# Reshaping a nanobody against Ecp2

The starting design is a nanobody that lays its CDR loops along an exposed loop of an Ecp2 effector domain-containing protein from leotiomyceta, with CDR3 also reaching a strand.

Target sequence: MLSNLIKLVSMALIGRAMAAPSPINPVMRVCYETETPNQLCYTAPDNIPQDVLVEDVQFIASYLRSYGAQIRTGRLFNMAAADAPDCGEWLVYAHGTAQAIAKHIDNTVNSSVLFADIATTIDGGVGANETQIAASLLGCGTDGGSLGVLVNTANPTYSGSTYPAGYVTSGILIKIVASGA

Starting binder: EVQLVESGGGLVQPGGSLRLSCAASGRTFSIKFMAWFRQAPGQEREFVAGIRIGSGRTLYADSVRGRFTNSRDNSKNTLYLQMNSLRAEDTAVYYCAALEVIRGGQQLKAENFDYWGQGTLVTVSS

Co-folded model of the target and the binder:
């Protein structure tokens, strides 16, 4: 029962993803396409609007929240740096016109967050008021957007025995984009 | 690989009109977004207008909104730019560009586009 069955798809260039070794340290993959965790809506003309249906985005959040709740302590979404090299992106879930993408935005950490917090990042949380919705990815409307996971640091899972040792809650960015094809 | 070939540039007086064409060939089914950029002497290439393949949604830089119209003929894999009410500041080499993947968060900057045409010169001068 692997919640993250979508494999990291790295278009590993023919064994040469980083040919220039550092002089002192082993070759470390640098995050060349870094993005901030701040909300960014993909609004024209600076960005390409994604033309997603809001109800499809809402469905994704509801699905991920339910999926997370199947584990009593909360299901964790893990992105180890080695599994998402060079700030790699993973498909989390697609529905209708929309898909949620997780991007690892800090090569120096292994990241783990609750699926419930991913859902809150998308829809603002259960019973969200207008301010919470505006600060979530629903706040980007049909354009889609990106936002760092809104982590509820008070959740005891983050300090409990099921949380992976050496992992941190930072470093994951959620994107809402048009579904592929 | 995709090849893009622009045409339709020329000399026009202020207030005049021109229609640019960009013919796409090769693996055109992989293209998700097509755009026009322009470059004036001494300046970087700047976004002018774009269109999402499939939905047909068009985007315009603020400087051209209301004067330029982007459109596409799907049967010919050709992107058009109708330029009306031309001004001296519209003088530039106009480039067609294309994207295979829209990753979200891509700014409409030249460095983020996969394929480029050779350019066509537009001169607006009295």
């Amino acid at each position: 029962m692997l919640s993250n069955l979508i494999k990291l798809v790295s278009m590993a260039l023919i064994g040469r993803a980083m040919a220039a070794p550092s002089p002192i340290n082993p070759v470390m993959r640098v995050c060349y396409e870094t993005e901030t965790p701040n909300q960014l809506c993909y609004t024209a003309p600076d960005n390409i609007p994604q033309d997603v249906l809001v109800e499809d985005v809402q469905f994704i959040a509801s699905y991920l929240r339910s999926y997370g709740a199947q584990i009593r302590t909360g299901r964790l979404f893990n992105m180890a740096a080695a599994d998402a090299p060079d700030c790699g992106e993973w498909l989390v879930y697609a529905h209708g016109t929309a898909q949620a993408i997780a991007k690892h935005i800090d090569n120096t950490v292994n990241s783990s967050v609750l699926f419930a917090d991913i859902a809150t990042t998308i829809d603002g949380g259960v019973g969200a008021n207008e301010t919470q919705i505006a600060a979530s990815l629903l706040g980007c409307g049909t354009d889609g957007g990106s936002l760092g996971v809104l982590v509820n640091t008070a959740n005891p899972t983050y300090s409990g025995s099921t949380y992976p040792a050496g992992y941190v809650t930072s470093g994951i960015l959620i994107k809402i984009v048009a579904s592929g094809a | 690989e995709v090849q893009l070939v622009e045409s339709g540039g020329g000399l026009v007086q202020p207030g005049g009109s021109l229609r640019l064409s960009c013919a796409a060939s090769g693996r055109t089914f992989s293209i998700k977004f097509m755009a026009w950029f322009r470059q004036a002497p001494g300046q970087e290439r700047e976004f002018v207008a774009g269109i999402r393949i499939g939905s047909g949604r068009t985007l315009y830089a603020d400087s051209v909104r209301g004067r330029f119209t982007n459109s596409r003929d799907n049967s010919k894999n050709t992107l058009y730019l109708q330029m009306n009410s031309l001004r001296a500041e519209d003088t530039a080499v106009y480039y067609c560009a294309a994207l295979e993947v829209i990753r979200g968060g891509q700014q409409l900057k030249a460095e983020n586009f996969d394929y480029w045409g050779q350019g066509t010169l537009v001169t607006v001068s009295s």

Numbering is sequential along each chain rather than by an antibody scheme. The binder's F33, I102 and L108 gather around target I48, while L59 covers target A44 and P49. Binder R52 and R57 form salt bridges with target D51, and the backbone at binder R103 and G104 hydrogen-bonds to target K175.

Every structure and effect on binding here is computed rather than measured. All substitutions are in the binder, and each design is built on the reference, the best design so far.

## Design 1

Do R57W and Q107H make a better or a worse binder? A far worse one, by prediction.

Tryptophan keeps position 57 against target P49 but cannot replace arginine's salt bridges to target D51 and D143. H107 loses a faint contact with target D46 and N47. Leaving D51 without a partner at 57 is the likelier cost.

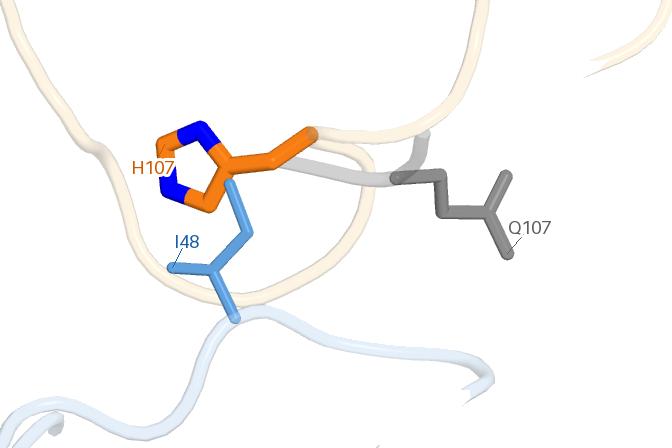
Q107H near target I48, with the old binder overlaid on the new pose, the old side chain gray, the new one orange and target residues blue. Only one of the repeated predictions is pictured each time, with dashes for its possible hydrogen bonds; the text goes by what most predictions agree on, which may be fewer bonds.

## Design 2

Is L59F with G104E a gain, a loss or neutral for binding? A large predicted loss.

The variant has no reliable placement on the target. L59 fits against target A44 and P49, and G104 brings its backbone to target K175. Both substitutions add bulk, and either could spoil the fit.

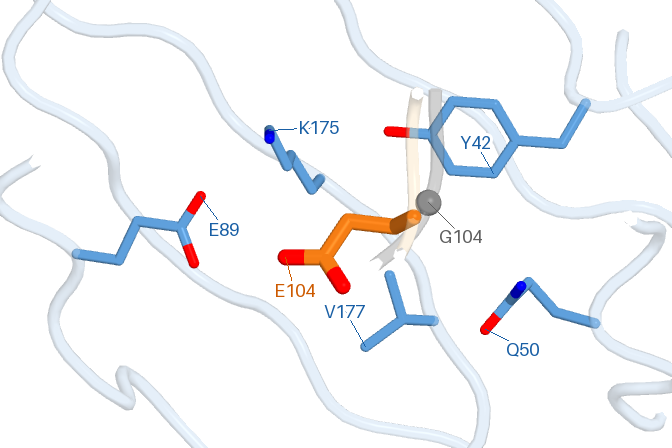
G104E with target Y42, Q50, E89, K175 and V177.

## Design 3

Does a variant with S55H, I102F, G104F and L108E bind more tightly or more loosely? Far more loosely, the model predicts.

Its position is uncertain, so only the old contacts offer clues. L108E puts a charge where leucine meets hydrophobic target I48, while rings replace I102, G104 and S55, which sits beside target D51. No single cause can be isolated.

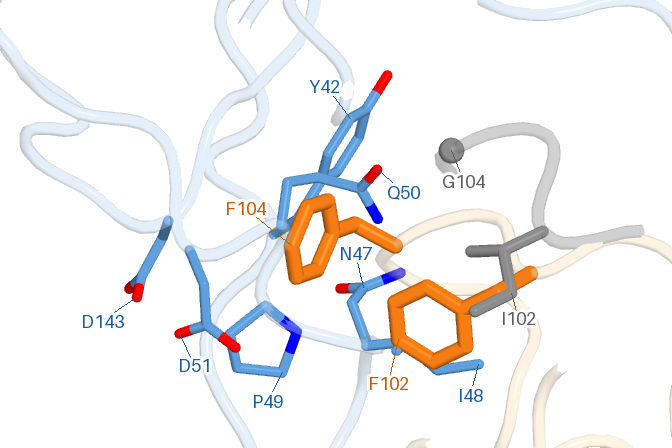
G104F and I102F overlaid on the earlier pose, with target Y42 and N47 through D51.

## Design 4

Imagine the reference with R52I, R57H, Q106M and Q107R. How would its affinity compare? Predicted affinity is higher, and this becomes the reference.

Position 52 trades its salt bridge to target D51 and hydrogen bonds to the P49 and Q50 backbone for hydrophobic contact with I48. H57 rests against target P49 and hydrogen-bonds to D51. M106 and R107 only graze the target, but binder G105 gains a backbone hydrogen bond to target N47. A closer fit may outweigh the lost salt bridges, though the substitutions share the credit.

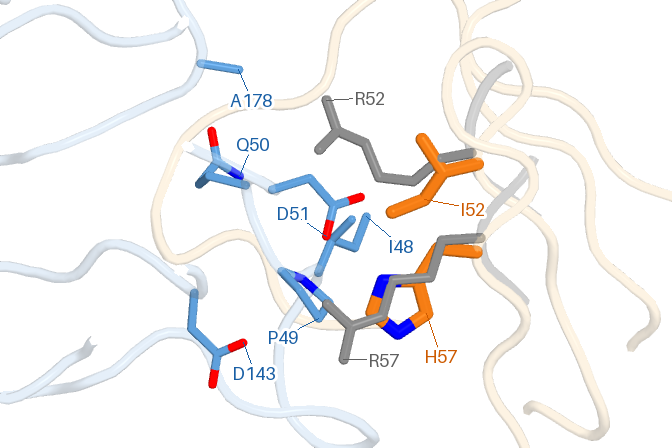
R52I and R57H with target I48, P49, Q50, D51 and D143.

## Design 5

Do S55H, L59I, G105W and M106Y improve or worsen the binder? They are predicted to worsen it greatly.

No dependable complex emerges. In the reference, S55 hydrogen-bonds to target D51 and G105 to target N47. Large rings may crowd these contacts, and isoleucine changes the shape facing target A44 and P49.

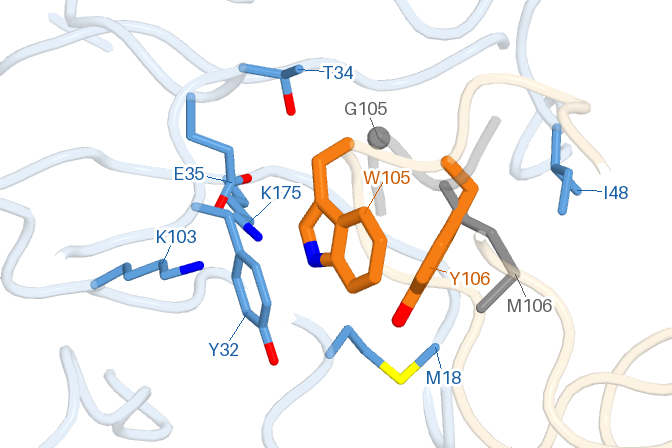
G105W and M106Y with target Y32, E35, I48 and K175.

## Design 6

Gain, loss or neutral: where does G104I with L108F fall? It is a large computed loss.

The binding mode becomes unclear. Isoleucine restricts the backbone that bonds to target K175, and phenylalanine may be too broad for leucine's place against target P45 and I48.

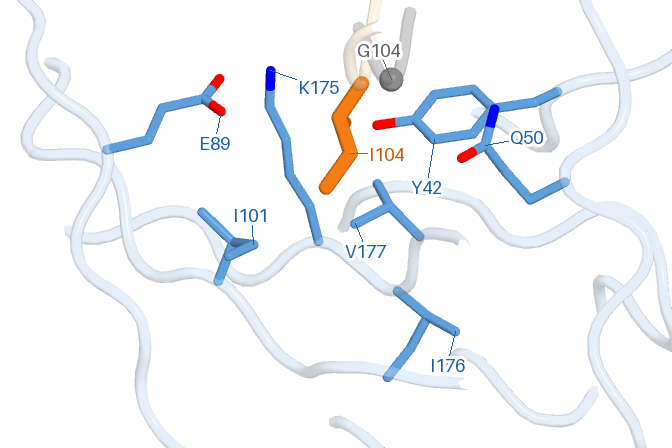
G104I overlaid on the earlier pose, with target Y42, Q50, K175 and V177.

## Design 7

Would F33V and G54R tighten or loosen binding? They tighten it in the prediction, and both carry forward.

V33 only brushes target I48, but R54 hydrogen-bonds to the backbone of target Q50 and D51, where glycine made no lasting contact. Binder M106 gains a backbone bond with target I48, and framework F47 meets target P45. These additions seem to outweigh a new approach between like charges, binder R103 and target R29.

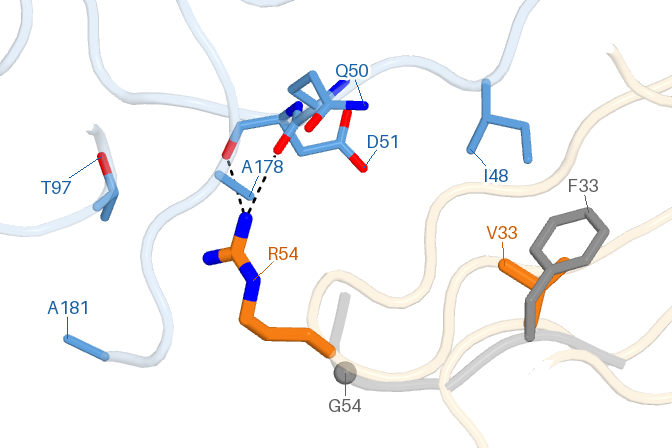
G54R and F33V with target I48, Q50, D51 and A178.

## Design 8

Suppose the reference carries S55K, H57Y, L59W and G104L. What happens to affinity? It is expected to fall sharply.

The model cannot place this binder with confidence. Every substitution enlarges a contact residue: S55 and H57 at target D51, L59 at A44 and P49, and G104 at K175. Crowding is a plausible cause.

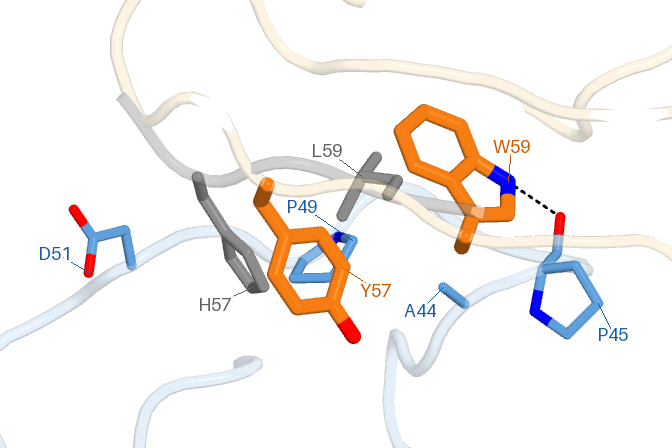
L59W and H57Y with target A44, P45, P49 and D51.

## Design 9

Is the binder better or worse with V33S and R107A? Much worse, as modelled.

S33 loses its slight contact with target I48, while A107 skims target D46 and N47 as arginine did. Elsewhere, binder F47 leaves target P45, L59 leaves A44, and L108 loses its backbone bond with D46. The small local changes do not explain this wider loosening.

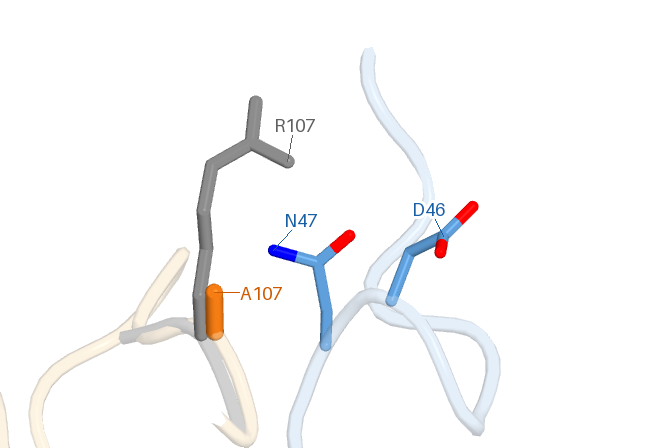
R107A with target D46 and N47.

## Design 10

Should I52D, L59I, G104N and L108A be labelled a gain, a loss or neutral? A heavy predicted loss.

The complex is poorly defined. Aspartate puts a charge beside hydrophobic target I48 and P49, and alanine removes most of the side chain that covers P45, N47 and I48. Changes to L59 and G104 may compound the cost.

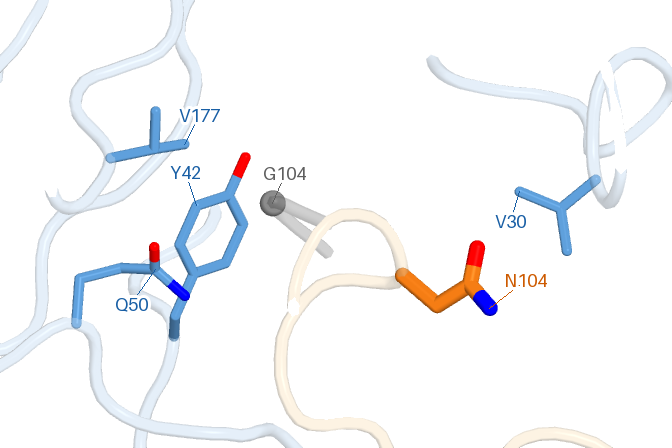
G104N overlaid on the earlier pose, with target V30, Y42, Q50 and V177.

## Design 11

With R54K and L99W, is binding tighter or looser? Much looser, according to the computation.

No trustworthy pose results. Lysine keeps the charge but lacks arginine's forked head, which suits bonding to the backbone of target Q50 and D51. Tryptophan may also crowd target I48, which L99 just reaches.

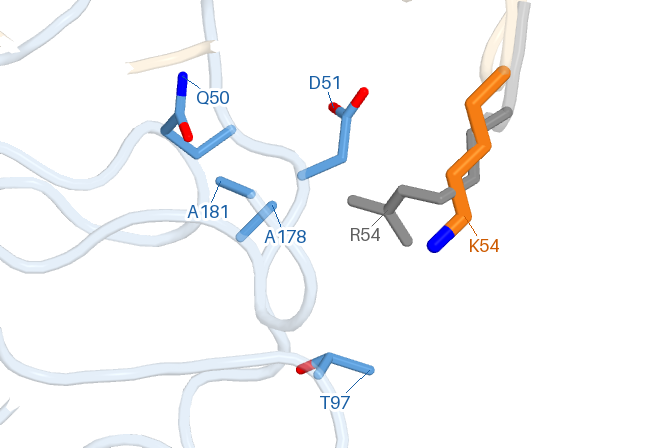
R54K with target Q50, D51, T97 and A178.

## Design 12

Picture the reference with H57N and I102T. How does its affinity compare? Predicted affinity is far lower.

N57 still hydrogen-bonds to target D51 but loses P49, and T102 no longer holds target I48. Binder R103 moves away from target R29, yet that relief is not enough. Nonpolar contact with the loop appears to matter alongside hydrogen bonding.

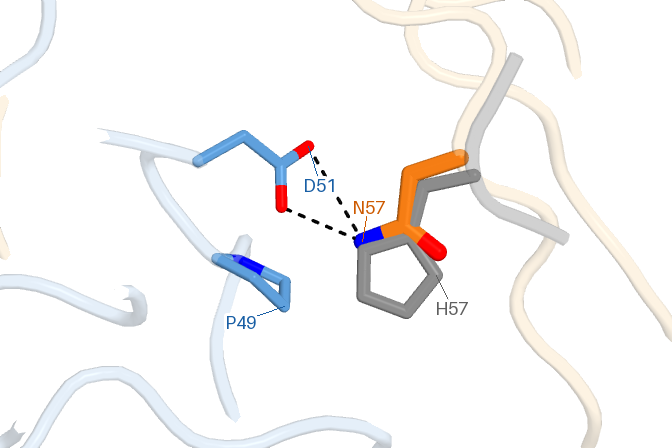
H57N with target P49 and D51.

## Design 13

Do I52R and G104L yield a better or a worse binder? The prediction is a far worse one.

The binder finds no clear placement. Arginine replaces isoleucine's hydrophobic contact with target I48 and P49, but the starting design accommodates it. That casts more suspicion on leucine at the backbone contact with target K175.

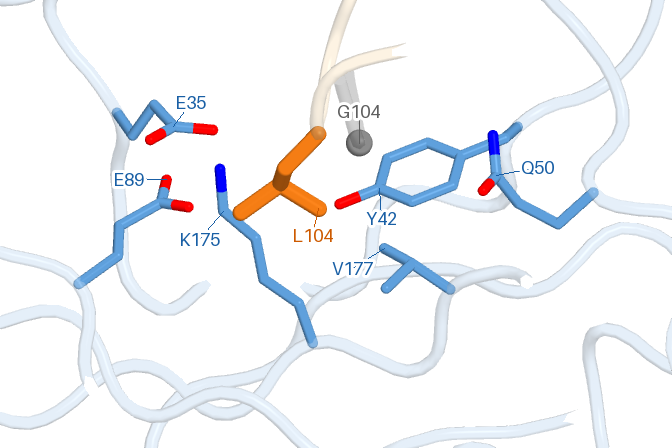
G104L overlaid on the earlier pose, with target Y42, Q50, K175 and V177.

## Design 14

Does L59R with M106L count as a gain, a loss or neutral? A large modelled loss.

The pose is again uncertain. Arginine brings charge to the nonpolar target A44 and P49, and branched leucine may not follow flexible methionine's path along target I48.

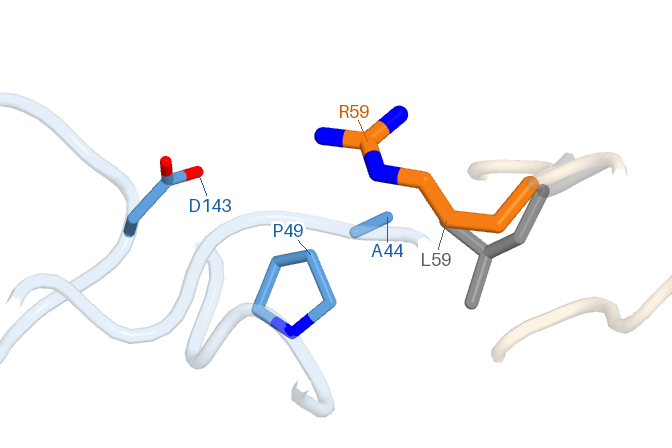
L59R overlaid on the earlier pose, with target A44, P49 and D143.

## Design 15

Does the R54D and H57R variant hold the target more tightly or more loosely? More loosely, by prediction.

R57 restores salt bridges to target D51 and D143, but D54 loses the bonds to the Q50 and D51 backbone, and binder L59 slips off target A44. Aspartate cannot donate hydrogen bonds to carbonyls, and the regained salt bridges apparently do not compensate.

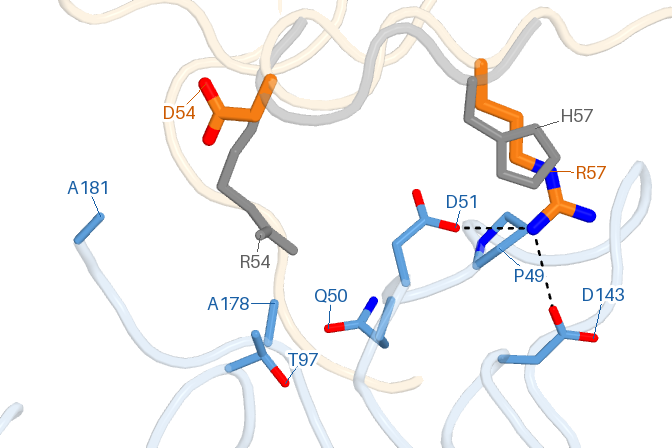
H57R and R54D with target P49, Q50, D51 and D143.

## Design 16

If the reference takes S55T and V101S, how does affinity change? Computed affinity rises, making this the new reference.

T55 keeps serine's hydrogen bond and close contact with target D51 while adding a methyl group. Position 101 makes no consistent target contact before or after. Binder R103 leaves target R29, which may help, but the contacts do not fully explain the gain.

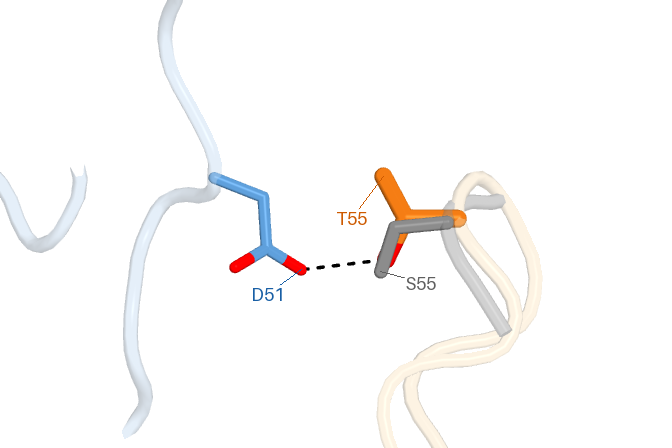
S55T with target D51.

## Design 17

Do I52N, R54K, T55K and E111D help or harm the binder? They are predicted to harm it greatly.

No convincing pose remains. The substitutions replace I52 against target P49, R54 at the Q50 and D51 backbone, and the T55 hydroxyl at D51, while E111 has no regular target contact. Positive charge near D51 seems a poor substitute for well-placed hydrogen bonds.

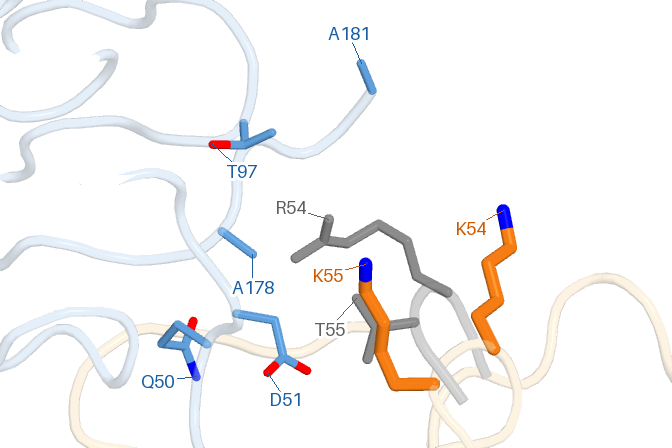
R54K and T55K with target Q50, D51, T97 and A178.

## Design 18

Is R107N with L108Y a gain, a loss or neutral? A large expected loss.

The model gives no secure placement. Asparagine cannot keep the salt bridge R107 now makes with target E33, and tyrosine may overfill leucine's seat among target P45, N47 and I48.

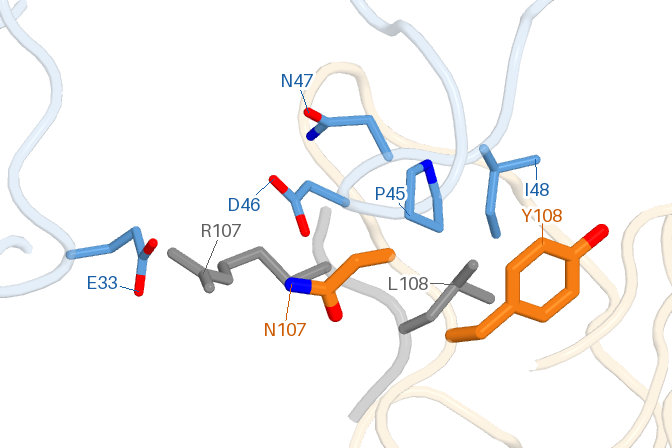
L108Y and R107N with target E33, P45, D46, N47 and I48.

## The best design and what the target wants

Design 16 is the best overall, with a confidently modelled interface and far better predicted binding than the start. It carries F33V, R52I, G54R, S55T, R57H, V101S, Q106M and Q107R.

Final binder: EVQLVESGGGLVQPGGSLRLSCAASGRTFSIKVMAWFRQAPGQEREFVAGIIIRTGHTLYADSVRGRFTNSRDNSKNTLYLQMNSLRAEDTAVYYCAALESIRGGMRLKAENFDYWGQGTLVTVSS

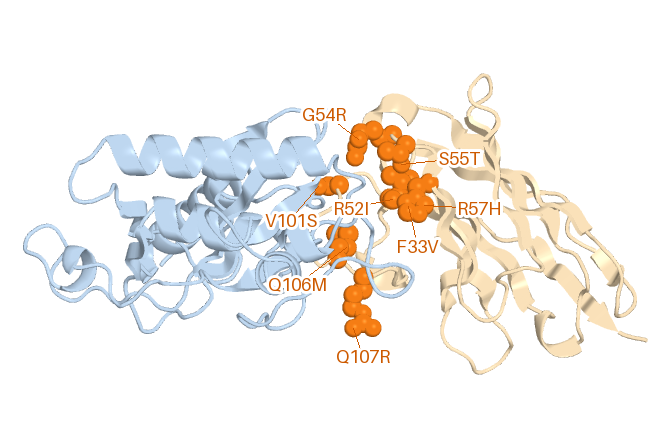
The final complex, with the target pale blue, the binder pale orange and side chains that differ from the start as orange spheres.

The predictions favor a close hydrophobic fit along the target loop from A44 to P49. Binder I102, M106 and L108 cover target I48, I52 and L59 cover P49, and F47 meets P45. Around target D51 they favor well-placed hydrogen-bond donors: arginine at binder 54, a small hydroxyl side chain at 55, and histidine at 57, which also covers P49.

In CDR3, the favored design keeps G104 and G105 for backbone bonds to target K175 and N47, with R103 against target Y32 and R107 paired with target E33.

Since substitutions always come in groups, individual preferences remain inferences. The predictions argue against any side chain at binder 104, replacing leucine at 59 or 108, bulky residues at 55, and trading nonpolar contact with target I48 and P49 for polar groups.